# Editing a minibinder against a stress-response A/B barrel protein

The starting design is a 67-residue minibinder that lays two helices against its target, a stress-response A/B barrel domain-containing protein from leotiomyceta. Every structure and binding outcome here is a computed prediction, with no experiment behind it.

Target: MTVTHVVQFQFKPGSNSETYQGLVDKMLALKETCLHPETGTPYIQSCAGGRDNSVQGLHDGMTHVFIVTFLSAEDRDYYALHDPVHLEFVDWSESVVSKVQAIDFISGVFDE

Starting design: QRPSYDVRLRKLRQMLAILGRLIAKYGAKVKADPNDEHARRKAALYLSLRGVLQRYYARTARAKANQ

Backbone model:
């Protein structure tokens, strides 16, 4: 079953457009660079994102959001916990972001 | 639709290199502060993952040699 991973970023104070673009480029590249170690092939189904343009002031300081989909919970678990390419991105992102929020869901599942 | 063994081995070497850098980074943090539990967990995790990736590499290299 498809798993949807929603991640939001708040950048450190004083960040500029070059820093935003750097994170955007690295995050979008993960679809191509995250490979399963057994097959050597990409396993991220889709990766899309954007800058917040909401009008209610409910963004809580988050400016950028990405929606990443996986064909299985197993692929999502590998991405989140084991994939060195993704983990290097996460480690680097600590230098430019002050807050990260992530939640995962399977469409139509609102309880256990 | 599998890539060649040479491509898979190259990608595995890239992953191992990433883990090597992360192990070195968090290993230095542990040396600087042995009570840094976050750094110790990260170092242990990346060492474990390197072991896993080394096994994938060895298996793939053997399969290439035996084709």
């Amino acid at each position: 079953m498809t798993v949807t991973h929603v991640v939001q970023f708040q950048f450190k104070p004083g960040s500029n457009s070059e820093t935003y673009q750097g994170l955007v480029d690295k995050m979008l590249a993960l679809k191509e660079t995250c490979l399963h170690p057994e097959t050597g092939t990409p396993y991220i189904q889709s990766c899309a994102g954007g800058r917040d343009n909401s009008v209610q002031g409910l963004h809580d300081g988050m400016t950028h959001v990405f929606i990443v989909t996986f064909l299985s919970a197993e692929d999502r678990d590998y991405y989140a916990l084991h994939d060195p390419v993704h983990l290097e991105f996460v480690d680097w992102s600590e230098s430019v972001v002050s807050k990260v929020q992530a939640i995962d869901f399977i469409s139509g599942v609102f309880d256990e | 639709q599998r890539p060649s063994y040479d491509v898979r081995l190259r990608k595995l070497r890239q992953m191992l290199a990433i883990l090597g850098r992360l192990i070195a980074k968090y290993g230095a943090k542990v040396k600087a502060d042995p009570n840094d539990e976050h750094a110790r967990r990260k170092a242990a995790l990346y060492l474990s993952l390197r072991g896993v990736l080394q096994r994938y590499y060895a298996r793939t290299a053997r399969a290439k040699a035996n084709q």

The binder's first helix spans a loop and a helical stretch of the target. Its R8, K11 and L12, with P3 ahead of them, meet the target loop from L35 to T41. Binder M15, I18 and L19 gather around target P84, while binder R21, K25 and Y26 engage the acidic target residues E88 and D91. The second helix sets Y46, L49 and Y56 against target L87, H82 and the loop, respectively.

Each variant is compared with the reference, the best design so far, beginning with this one.

## Y46R

Problem. Binder Y46, in the second helix, rests against target L87. Relative to the reference, is the Y46R variant a tighter or a looser binder?

Solution. Far looser, in the prediction, so the edit is dropped. Arginine only grazes L87, probably covering a hydrophobic side chain less well than a ring does. New contacts elsewhere, including a salt bridge from binder K42 to target E94, do not compensate.

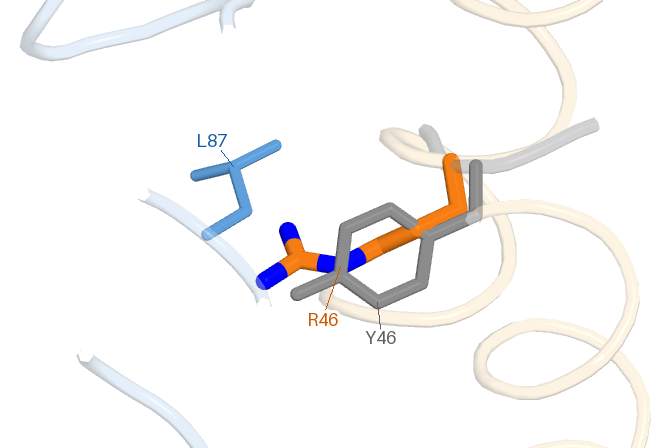
Y46R beside target L87, with the old side chain gray, the new one orange and the target's residues blue. The close-ups each come from a single predicted structure, whose polar contacts are dashed; the text goes by what most predictions agree on, which may be fewer bonds.

## M15I

Problem. Binder M15, in the first helix, touches target L35 and P84. With M15I, is binding tightened or loosened?

Solution. Greatly loosened, by the look of the model, and M15 stays. The variant cannot be placed reliably, so its contacts are unknown. Shorter, branched isoleucine may be unable to span the target's loop and helix as flexible methionine does.

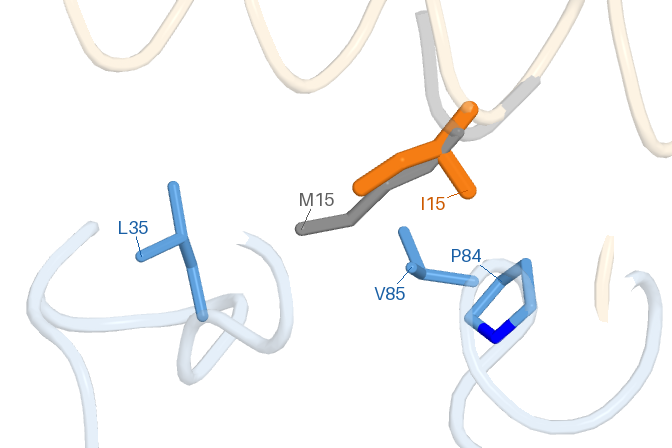
M15I laid onto the reference pose, with target L35, P84 and V85.

## L53I

Problem. Binder L53, in the second helix, just brushes target P37. What would you expect if L53I were applied?

Solution. Expect stronger binding, according to the prediction; this variant becomes the reference. I53 settles against target P84, and binder M15 gains contact with target P37. Moving the branch nearer the backbone seems to put hydrophobic bulk where the target can use it.

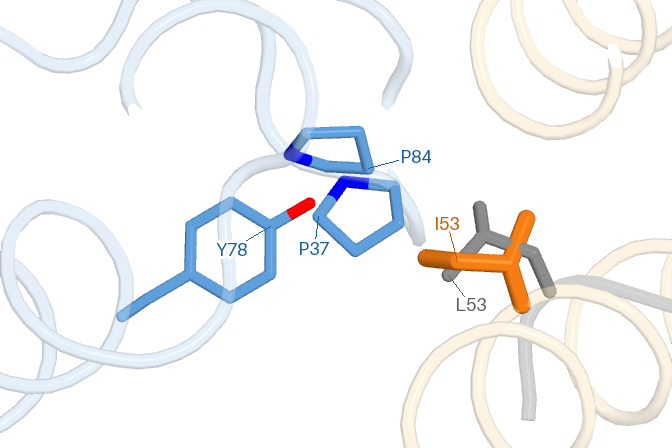
L53I with target P37, Y78 and P84.

## R8T

Problem. Binder R8, in the first helix, hydrogen-bonds to the backbone of target E38 and leans on target T39. Does R8T impair binding?

Solution. Yes, predicted binding is badly impaired, and R8 stays. Threonine only skims target P37, T39 and G40, and contacts gained by binder K25 and I53 do not offset the loss. It is probably too short to donate the hydrogen bond.

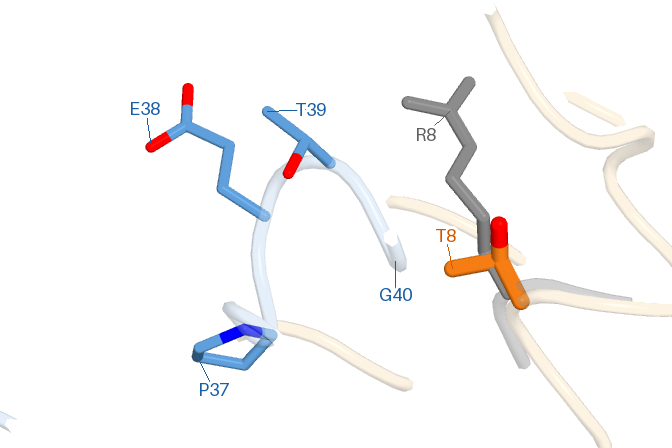
R8T with target P37, E38, T39 and G40.

## P3N

Problem. Binder P3, in the N-terminal loop, lies against target T41. Would the P3N variant be preferred over the reference for engaging the target?

Solution. No, the reference is predicted to bind far better and is kept. Asparagine finds no lasting contact. Proline may supply both a small nonpolar surface and a stiff backbone that holds this end of the chain in place.

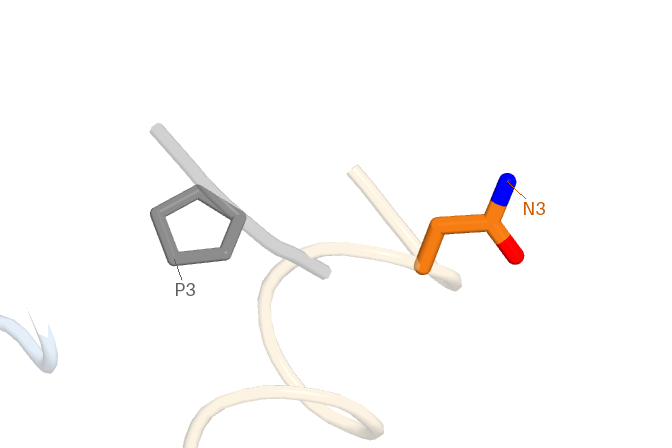
P3N, with the reference binder laid onto the variant's pose.

## L12F

Problem. Binder L12, in the first helix, covers target P37. Is the L12F variant a weaker or stronger partner for the target?

Solution. Much weaker, it appears from the model, so L12 stays. Phenylalanine still meets P37, and binder Y56 gains a hydrogen bond to target E38, but binder R8 and M15 lose touch with target T39 and P37, respectively. The larger ring may disturb its neighbours' fit against the loop.

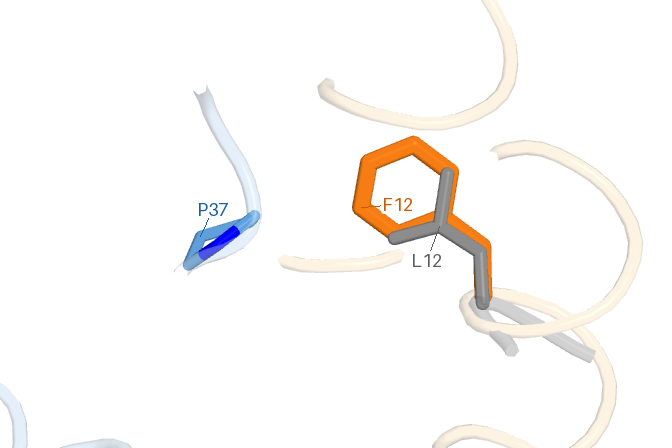
L12F beside target P37.

## I18F

Problem. Binder I18, in the first helix, nestles among target P84, V85 and E88. Does the I18F variant bind more tightly or more loosely than the reference?

Solution. Far more loosely, as computed, and the edit is set aside. No trustworthy arrangement of the complex emerges. Phenylalanine is hydrophobic too, so the likely difficulty is fitting a large, flat ring into a site that suits isoleucine's shape.

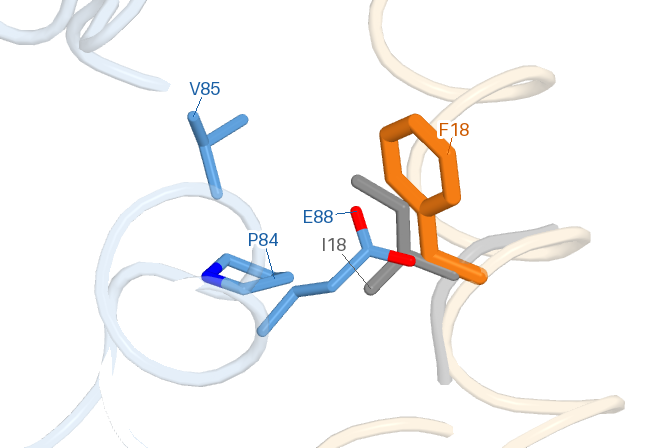
I18F laid onto the reference pose, with target P84, V85 and E88.

## R59E

Problem. Binder R59, in the second helix, forms a salt bridge with target E38. With R59E, is binding tightened or loosened?

Solution. Seemingly neither: predicted binding is about the same, and the reference stands. Glutamate makes no persistent target contact. The lost bridge may be worth little, as is common for charge pairs exposed to water.

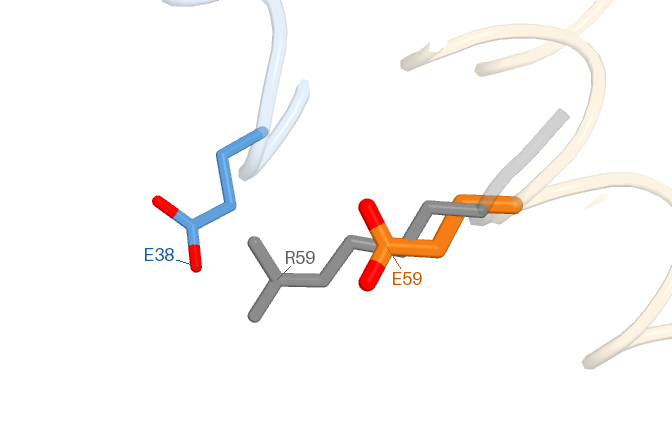
R59E beside target E38.

## I18T

Problem. Binder I18 contacts P84, V85 and E88 on the target's helical stretch. What would you expect from I18T?

Solution. Expect much weaker binding; I18 is retained. The model gives no dependable placement for this variant. Threonine keeps isoleucine's branching but is smaller and carries a hydroxyl, so it probably fills this largely nonpolar site poorly.

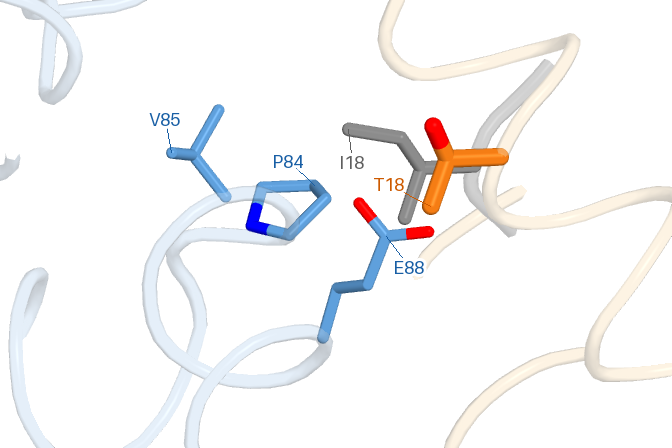
I18T laid onto the reference pose, with target P84, V85 and E88.

## L12H

Problem. Binder L12 sits against the ring of target P37. Does L12H impair binding?

Solution. Yes, modelled binding is impaired, though less than with phenylalanine, and leucine stays. Histidine keeps the P37 contact and adds a hydrogen bond to that residue's backbone. Both rings seem to fit less well than leucine, with the hydrogen bond perhaps repaying part of the cost.

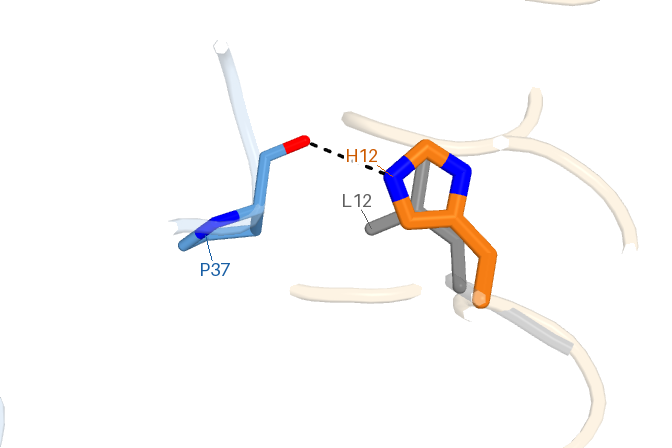
L12H beside target P37.

## M15Q

Problem. In the present reference, binder M15 touches target L35, P37 and P84. Would the M15Q variant be preferred?

Solution. No, the reference binds far better in the prediction and remains. The variant's position is too uncertain to read contacts from. Glutamine has roughly methionine's reach, but its polar amide is probably ill suited to three nonpolar partners. Taken with M15I, this suggests that shape and hydrophobicity both matter.

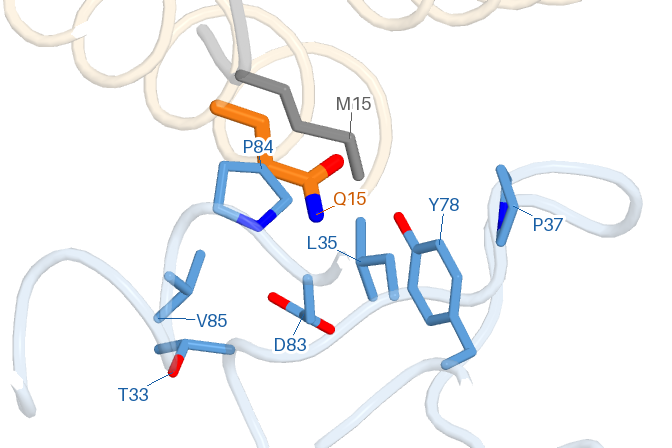
M15Q among target residues including L35, P37, Y78 and P84.

## Y56R

Problem. Binder Y56, in the second helix, lies across target P37 and E38. Is the Y56R variant a weaker or stronger partner?

Solution. Much weaker, by computation, so the edit is dropped. Although arginine could in principle pair with E38, no reliable complex emerges, and contacts cannot explain the result. One possibility is that more positive charge is unwelcome where binder R8 and R59 already converge on the loop.

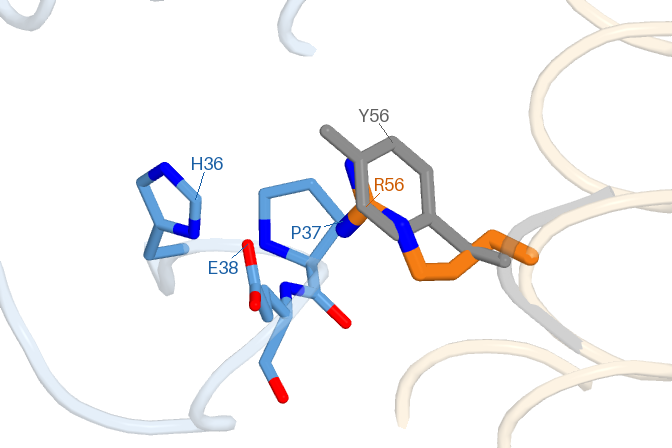
Y56R laid onto the reference pose, with target H36, P37 and E38.

## I18V

Problem. Binder I18 meets target P84, V85 and E88, and valine is one carbon smaller. Is the I18V variant a tighter or a looser binder than the reference?

Solution. Far looser, the model predicts, and I18 stays. Valine reaches P84 and E88 but no longer V85. Since larger, smaller and more polar replacements all fare badly, the site appears closely matched to isoleucine.

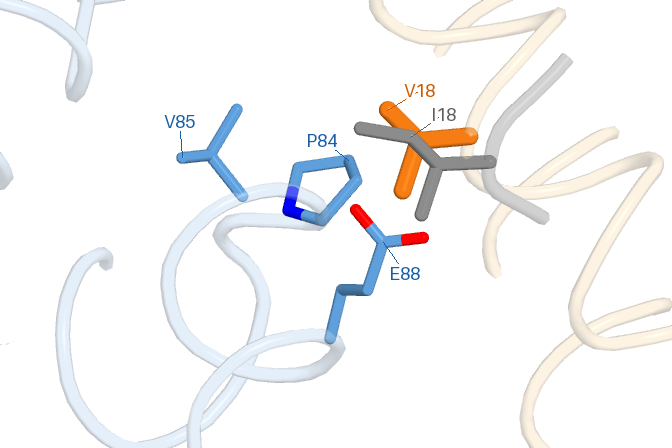
I18V with target P84, V85 and E88.

## R2L

Problem. Binder R2, in the N-terminal loop, has no stable contact with the target. With R2L, is binding tightened or loosened?

Solution. Tightened, by the look of the prediction, and R2L joins L53I in the reference. Leucine rests on target T39, plausibly giving the chain end a nonpolar foothold. The gain comes even though, in this model, binder R8 loses its hydrogen bond to target E38 and binder M15 leaves target P37.

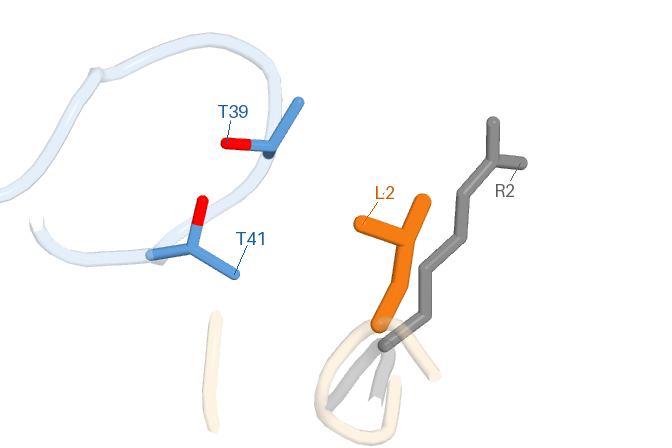
R2L with target T39 and T41.

## Y56A

Problem. Binder Y56 covers target P37 and E38. What would you expect if Y56A removed its ring?

Solution. Expect roughly unchanged binding; the reference keeps tyrosine. Alanine scarcely reaches E38, and binder I53 leaves target P84, but binder R8 and M15 recover their lost loop contacts and binder K25 leans on target D91. These shifts may balance out. The ring looks dispensable, suggesting that Y56R suffers from what arginine introduces.

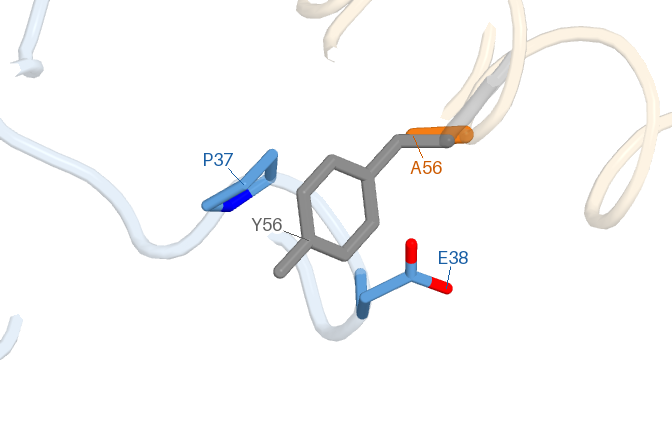
Y56A with target P37 and E38.

## L49A

Problem. Binder L49, in the second helix, presses against target H82. Does L49A impair binding?

Solution. No, it improves predicted binding and is carried forward. Alanine still touches H82. Binder L22 now meets target L87, while target E94 gains a hydrogen bond from binder H38 and a salt bridge from binder K42. The smaller side chain probably lets the helices seat more closely, so the benefit shows up away from the edit.

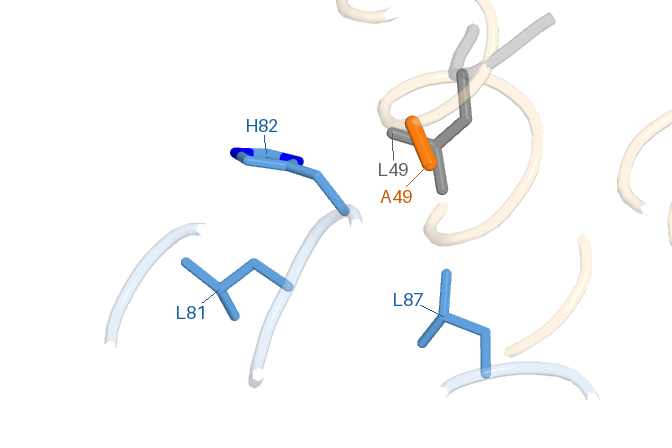
L49A with target L81, H82 and L87.

## Y56Q

Problem. Binder Y56 still rests on target P37 and E38. Would the Y56Q variant be preferred over the reference?

Solution. No; neither is predicted to bind appreciably better, and tyrosine stays. Glutamine keeps both contacts, while binder R59 loses its salt bridge to target E38. This fits the earlier signs that neither the ring nor that bridge contributes much.

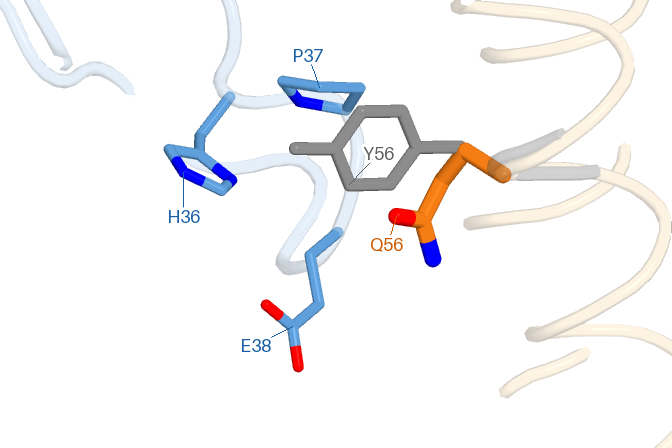
Y56Q with target H36, P37 and E38.

## K42R

Problem. Binder K42, in the second helix, forms a salt bridge with target E94. Is the K42R variant a weaker or stronger partner?

Solution. Apparently neither, as modelled, so the reference is unchanged. Arginine makes the same bridge, which suggests that either positive side chain serves here.

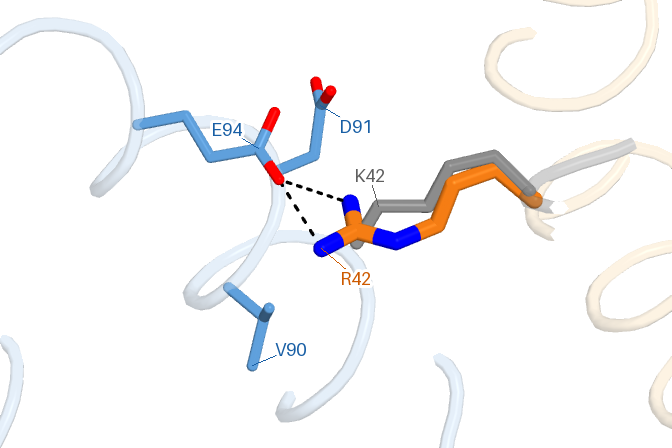
K42R with target V90, D91 and E94.

## The final design and what the target wants

The best design carries R2L, L49A and L53I. Its interface is modelled with confidence, and it is predicted to bind far better than the start.

Final design: QLPSYDVRLRKLRQMLAILGRLIAKYGAKVKADPNDEHARRKAALYLSARGVIQRYYARTARAKANQ

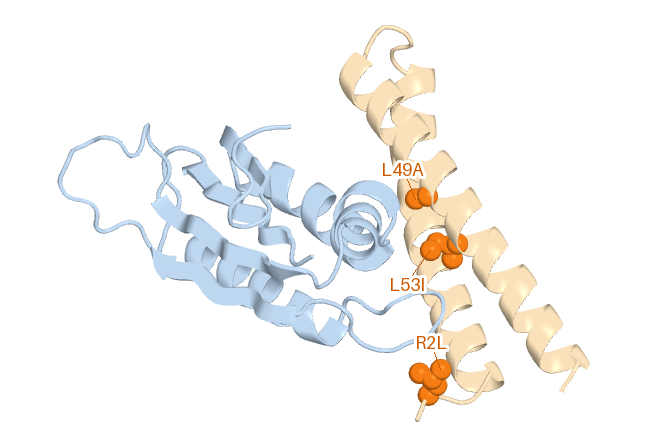
The final complex, with the target pale blue, the binder pale orange and the side chains changed by R2L, L49A and L53I as orange spheres.

The predictions favor a closely fitted hydrophobic center around target P84. That means long, nonpolar methionine at binder position 15, isoleucine at 18, and isoleucine over leucine at 53. Nearby, they favor tyrosine over arginine at binder position 46, against target L87, and a small alanine at 49, facing target H82.

Along the target loop, they favor binder L2 and P3 against target T39 and T41, binder R8 reaching the backbone of target E38, and binder L12 over target P37. The target's acidic E88, D91 and E94 are met by binder R21, K25 and either lysine or arginine at 42, though no variant isolates the worth of those bridges. Binder position 56 tolerates alanine or glutamine, and 59 tolerates a reversed charge.

The predictions argue against resizing binder I18, putting polar groups at 15 or 18, or branching at 15. They also disfavor rings at 12, a short side chain at 8, asparagine at 3, and arginine at 46 or 56.